# Single-residue mutants of a nanobody against a bacterial cupin

The target is a bacterial cupin type-2 domain-containing protein.

Target sequence: MHAVHPDQLEKEVWEGFPFYTLVPPVVGRNVEVYELEITQANPHKHEGENQIYIVRTGKGIMRIDDEAQEVGPGWVVHIPTGKMHSLEPLDGSSVVVYSIKHMLQPDVGA

Starting nanobody, numbered sequentially rather than by an antibody scheme: QVQLQESGGGLVQAGGSLRLSCAASGRTDSLRIMGWFRQAPGKEREFVAAVYLGVGVTYYADSVKGRFTISRDNAKNTVFLQMNSLKPEDTAVYYCAGAKKPVDLSDESKADYWGKGTQVTVSS

Structure prediction before any mutation:
């Protein structure tokens, strides 16, 4: 059984962005799970993965390409591969999400 | 950049134990996973063990499960490989490896950094 809580883990940083790794590739295979604390909008995109954000705490504006949606605790957002996206916190706070990444496999034929 | 330095290699009798260390220096905050590979004479380099530095999940090659234990001390930017019940077949140069992303390090092409290696010799 693999069961973890961010309070039991050491905080990691990617390009100044704090996060926790909850389910690494060796456990989840094509699925990885992180907890992100988002303190400002950071528009970006990824190839080769789908993402799902599950909002744990805080409120924000989720943007995917030219669509926007206000989100808060309990909201679930699917971010398709290759889409530009950002989550902008509202009310001067942070938004904490679980990020579930489904890593797309290259087509290997038959 | 990150530099990896192995230590603790040497000569040991079969059934004995040895503990390897790998100290990381430089931009160590970029490391997500560290691990060990080994290369015996005339063989390809093979995966031994890895640990994710944040979540602490460990995993091992089948040939060393139950005998080797990888651990980490993040305050010292160091990982350890405790090798117990050593066999002559464990004789190899052991390399420390690390990656900037939380990859599956058993694929050596995913490693970003390598140490110079330390010799382990297990005599019968």
């Amino acid at each position: 059984m693999h069961a973890v809580h961010p309070d039991q883990l050491e905080k990691e940083v990617w390009e100044g962005f704090p996060f926790y790794t909850l389910v690494p590739p060796v456990v989840g295979r094509n699925v990885e799970v992180y907890e992100l604390e988002i303190t400002q909008a950071n528009p970006h995109k990824h190839e080769g993965e789908n993402q799902i954000y599950i909002v744990r705490t805080g409120k924000g504006i989720m943007r995917i390409d030219d669509e926007a949606q206000e989100v808060g605790p309990g909201w679930v957002v699917h971010i398709p591969t290759g889409k530009m996206h950002s989550l902008e916190p509202l009310d001067g706070s942070s938004v904490v999400v679980y990020s579930i990444k489904h890593m797309l496999q290259p087509d290997v034929g038959a | 950049q990150v530099q990896l330095q192995e230590s603790g290699g040497g000569l040991v009798q079969a059934g004995g134990s040895l503990r390897l260390s790998c100290a990381a220096s430089g931009r160590t905050d970029s490391l997500r996973i560290m691990g060990w590979f080994r290369q015996a004479p005339g063989k390809e380099r093979e995966f031994v063990a890895a640990v994710y530095l944040g979540v602490g999940v460990t995993y091992y090659a089948d040939s060393v499960k139950g005998r080797f234990t990888i651990s980490r001390d993040n305050a010292k930017n160091t990982v350890f490989l405790q090798m117990n019940s050593l066999k002559p077949e464990d004789t190899a140069v052991y390399y420390c490896a690390g990656a900037k992303k939380p990859v599956d390090l058993s694929d050596e092409s995913k490693a970003d950094y390598w140490g110079k290696g330390t010799q382990v010799t297990v005599s019968s």

All structures and effects on binding are computed, not measured, and may be mistaken.

1. The first edit is Y52F, in CDR2 of the nanobody. The starting design cannot be placed reliably on the target, so Y52 has no assignable contacts. Predicted affinity rises, and this mutant becomes the current lead. F52 lies against target P24, P25 and V26. Removing the hydroxyl probably suits this nonpolar patch, which offers few hydrogen-bonding partners.

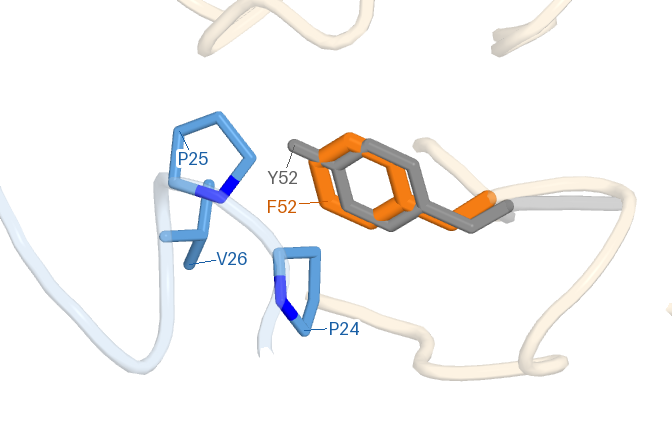
Y52F beside target P24, P25 and V26, with the old side chain in gray, the new one in orange and target residues in blue. Dashes in these pictures mark polar contacts in a single prediction; some don't hold up in repeat predictions, and the text doesn't count them.

2. Y59L replaces a CDR2 tyrosine that rests on target V26. Predicted binding is greatly reduced, and the lead stands. No dependable complex is obtained. Leucine is hydrophobic too, but may lack the reach or flat face of the ring.

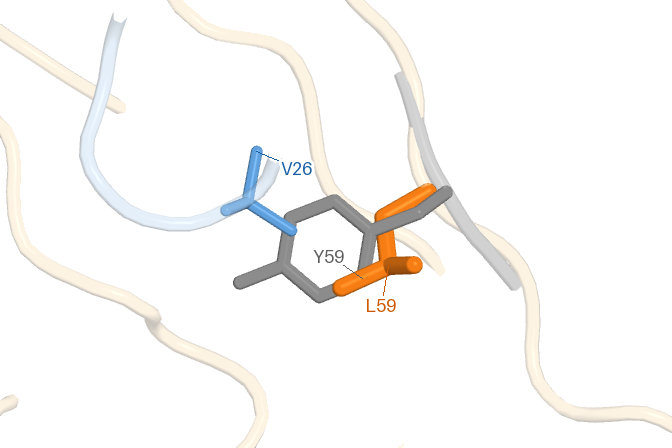
Y59L beside target V26.

3. In CDR3, P102 touches target P25 and is edited to lysine (P102K). The calculation strongly disfavors this mutant, which is dropped. Its position on the target is uncertain; a long, charged side chain may be hard to accommodate where the compact proline sits.

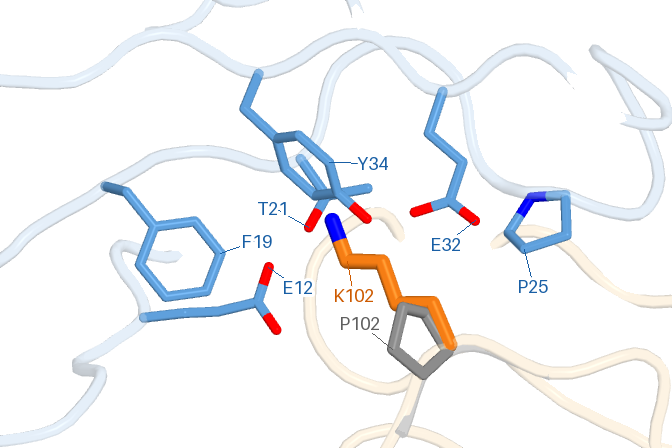
P102K overlaid on the earlier pose, with target E12, F19, T21, P25, E32 and Y34.

4. V55L adds one carbon to a CDR2 valine nestled among target L9, T21 and P24. The mutant is predicted to bind far more weakly, so valine stays. No reliable binding mode emerges. Because both residues are nonpolar, size or branching is the likelier cause.

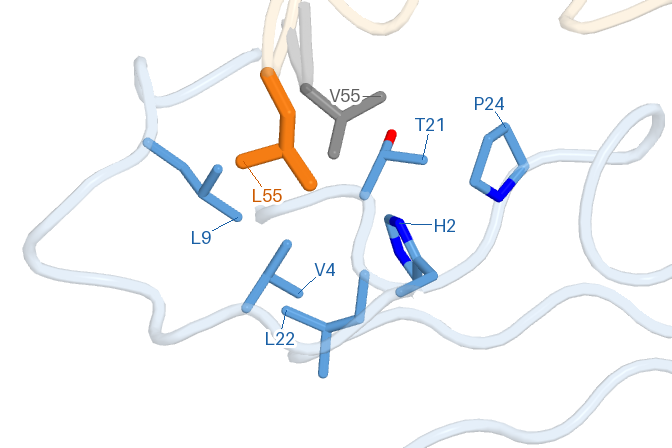
V55L overlaid on the earlier pose, with target H2, V4, L9, T21, L22 and P24.

5. D104K reverses the charge of a CDR3 residue that contacts target V26. Predicted affinity falls sharply, and the edit is discarded. The model no longer settles on a complex. The V26 contact does not explain a preference for aspartate, though its short length or its charge may help shape the loop.

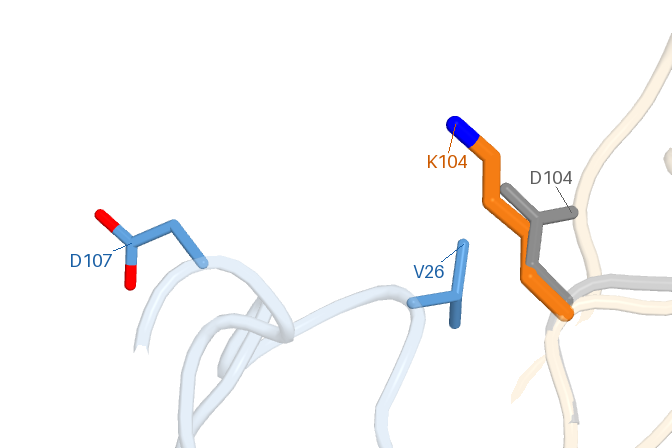
D104K with target V26 and D107.

6. F52V puts a small, branched residue in place of the ring that covers target P24, P25 and V26. This edit is expected to reduce affinity severely and is not kept. The nanobody has no well-defined placement, plausibly because valine is too short to span the patch.

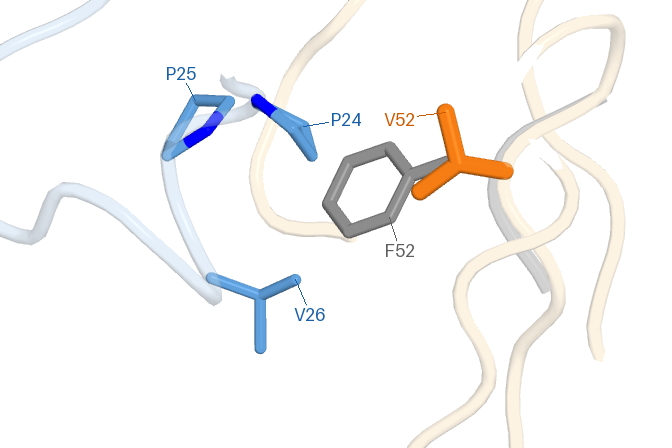
F52V beside target P24, P25 and V26.

7. F52L tests a longer aliphatic side chain against the same target residues, P24 to V26. Predicted binding is again much reduced, and F52 remains. This complex is also unresolved. Together with the valine result, it suggests that hydrophobicity alone is insufficient and that a flat ring fits the two prolines better.

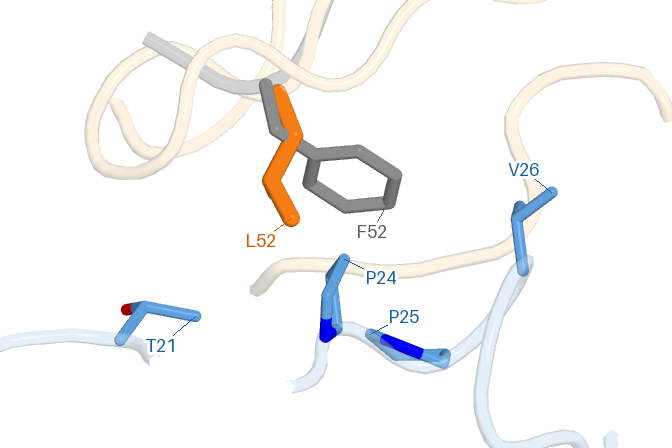
F52L overlaid on the earlier pose, with target T21, P24, P25 and V26.

8. R32H alters a CDR1 arginine that forms a salt bridge with target E12 and leans on F19. The mutant is predicted to bind more tightly and becomes the current lead, carrying Y52F and R32H. H32 hydrogen-bonds to target E12 and the backbone of V13, and packs against E12 and F19. Nanobody P102, meanwhile, loses contact with target P25. The compact imidazole appears to combine polar and packing contacts well enough to outweigh the lost salt bridge.

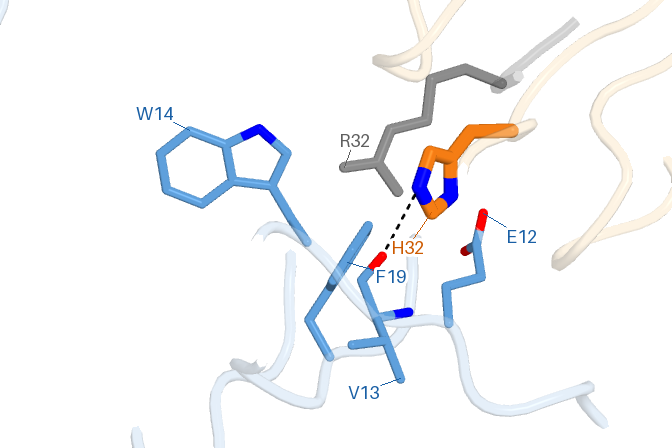
R32H with target E12, V13, W14 and F19.

9. V55M introduces a longer, flexible side chain where valine meets target L9, T21 and P24. Predicted affinity falls, leaving the lead as it is. The nanobody docks differently: M55 makes a backbone hydrogen bond to target E70 and contacts E70, V71, G72 and W75. Like leucine, methionine is probably too large for the original site.

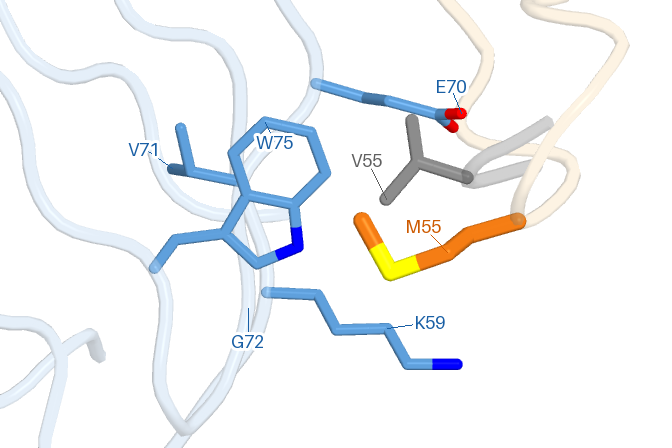
V55M, with the earlier nanobody overlaid on the new pose, near target K59, E70, V71, G72 and W75.

10. Y59Q exchanges the tyrosine on target V26 for a polar amide. The calculation disfavors this mutant, and Y59 is retained. Q59 still reaches V26, but nanobody D104 no longer does. The ring may help organize the packing around this target valine.

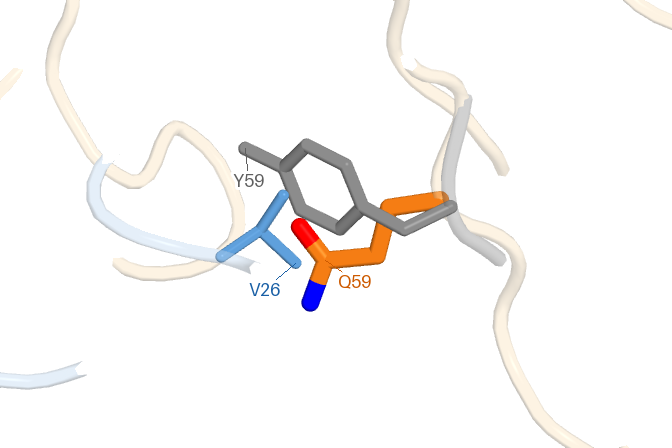
Y59Q beside target V26.

11. In the current lead, P102 of CDR3 lies against target F19 and Y34. The edit P102Y gives it an aromatic side chain. Predicted binding is greatly reduced, and the mutant is set aside. No credible arrangement is found. Although aromatic neighbors might seem inviting, the tyrosine and lysine results both point to limited room.

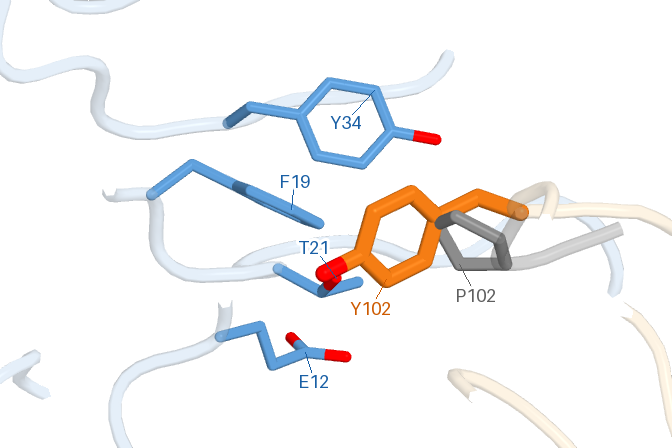
P102Y overlaid on the earlier pose, with target E12, F19, T21 and Y34.

12. V57P edits a CDR2 valine in contact with target P24 and V27. A large fall in affinity is predicted, so V57 stays. The mutant cannot be docked with confidence. Proline removes a backbone NH and restricts the chain, which could distort a segment bearing several contact residues.

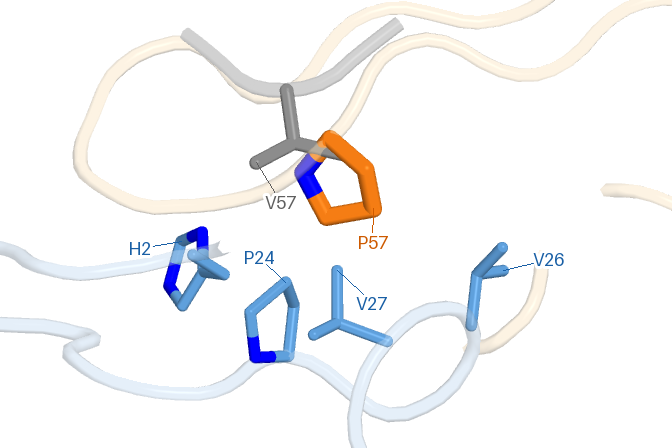
V57P overlaid on the earlier pose, with target H2, P24, V26 and V27.

13. P102N substitutes a small amide for the proline next to target F19 and Y34. This edit is expected to enhance affinity and joins Y52F and R32H in the current lead. N102 hydrogen-bonds to target T21 and packs against P25, in place of the aromatic contacts. Asparagine seems small enough to fit where lysine and tyrosine do not, while adding a polar contact that the proline side chain cannot make.

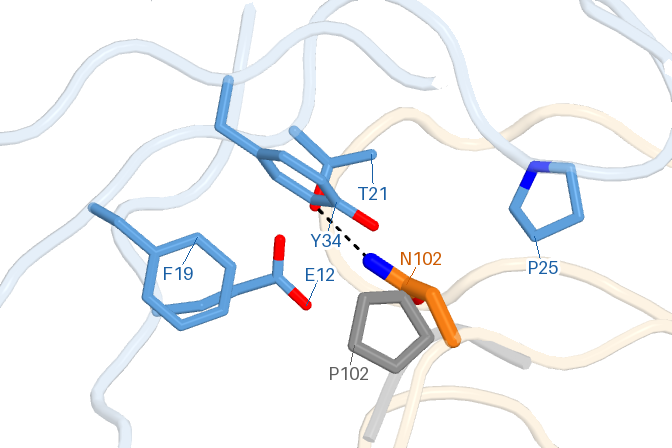
P102N with target E12, F19, T21, P25 and Y34.

14. G54L adds a side chain to a CDR2 glycine whose backbone hydrogen-bonds to the backbone of target E10. The mutant is strongly disfavored by the calculation and is not carried forward. Its binding geometry is undetermined. Leucine may obstruct the close approach of the two main chains.

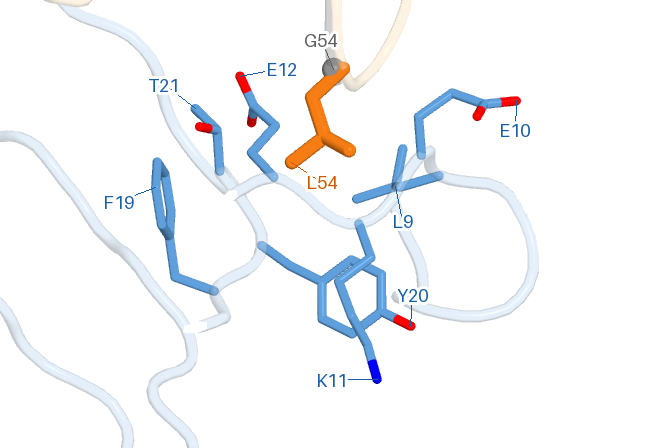
G54L overlaid on the earlier pose, with target L9, E10, K11, E12, F19, Y20 and T21.

15. G54M places an unbranched, more flexible residue at the same backbone contact with target E10. Predicted affinity falls steeply, and glycine is kept. Again there is no trustworthy complex. The two results suggest either little space for a side chain or a loop conformation that glycine adopts most easily.

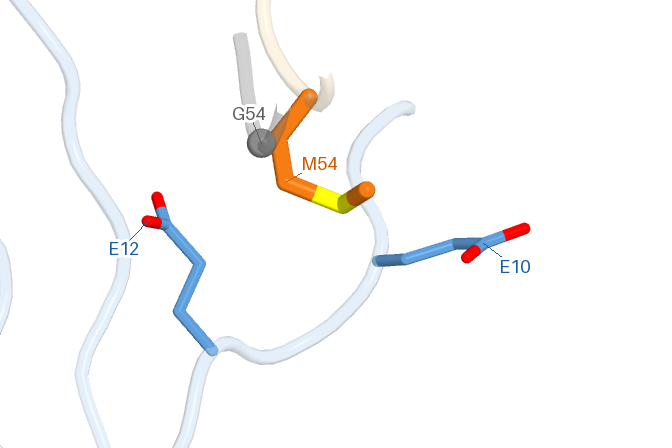
G54M with target E10 and E12.

16. V55F brings an aromatic ring to the valine position bordered by target L9, T21 and P24. The mutant is predicted to bind much more weakly, and the lead stands. The nanobody shifts to another pose, where F55 touches target K59, E70, V71, G72 and W75 and forms a backbone hydrogen bond to E70. All three larger replacements fare worse than valine, consistent with a snug original site.

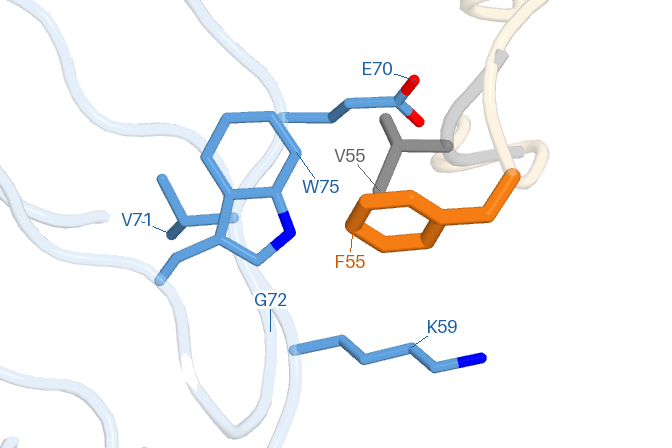
V55F, with the earlier nanobody overlaid on the new pose, near target K59, E70, V71, G72 and W75.

17. Y59L is repeated, now in the presence of H32 and N102, with Y59 still resting on target V26. Predicted binding is once more greatly reduced, so tyrosine remains. This time a pose is obtained, and L59 keeps the V26 contact. The contacts therefore do not account for the loss, although every replacement tried here lacks the tyrosine ring.

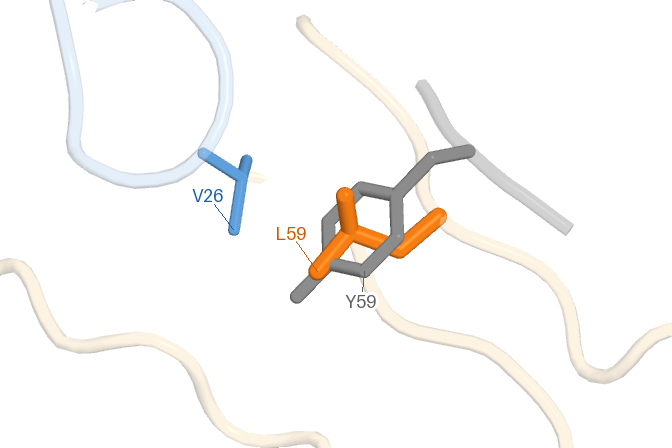
Y59L, in the background containing H32 and N102, beside target V26.

The best design overall is mutant 13, which carries R32H, Y52F and P102N. Its predicted binding is greatly improved over the starting design, and its interface is modelled with moderate confidence.

Final sequence: QVQLQESGGGLVQAGGSLRLSCAASGRTDSLHIMGWFRQAPGKEREFVAAVFLGVGVTYYADSVKGRFTISRDNAKNTVFLQMNSLKPEDTAVYYCAGAKKNVDLSDESKADYWGKGTQVTVSS

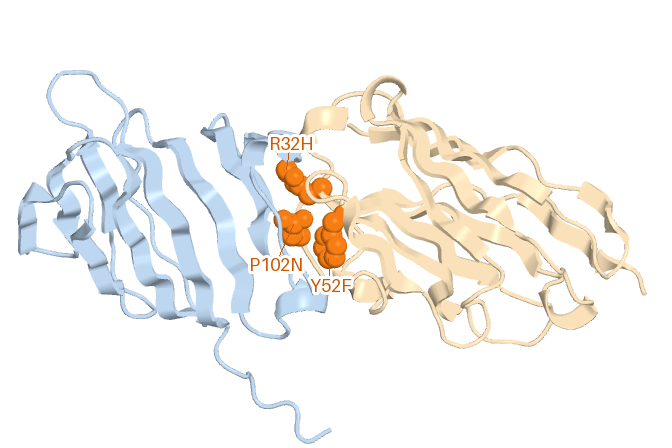
The final complex, with the target in pale blue, the nanobody in pale orange and the side chains that differ from the start as orange spheres.

The predictions favor a binder that covers the target's nonpolar P24–V27 stretch with closely fitted side chains, mostly from CDR2. Nanobody position 52 is best served by phenylalanine over target P24, P25 and V26, and position 59 by tyrosine on V26. Valine suits position 55, among target L9, T21 and P24, and position 57, against P24 and V27. In CDR3, aspartate is preferred to lysine at 104, also beside target V26.

Around this patch, the calculations favor compact hydrogen-bonding residues: histidine at nanobody position 32 for target E12 and the V13 backbone, and asparagine at 102 for target T21. Glycine at 54 pairs its backbone with that of target E10.

The changes to avoid, by the same predictions, are replacing the rings at 52 and 59 with nonaromatic residues, enlarging 54 or 55, placing proline at 57, putting a long or bulky residue at 102 and reversing the charge at 104. On this surface, fit appears to matter more than added hydrophobic bulk.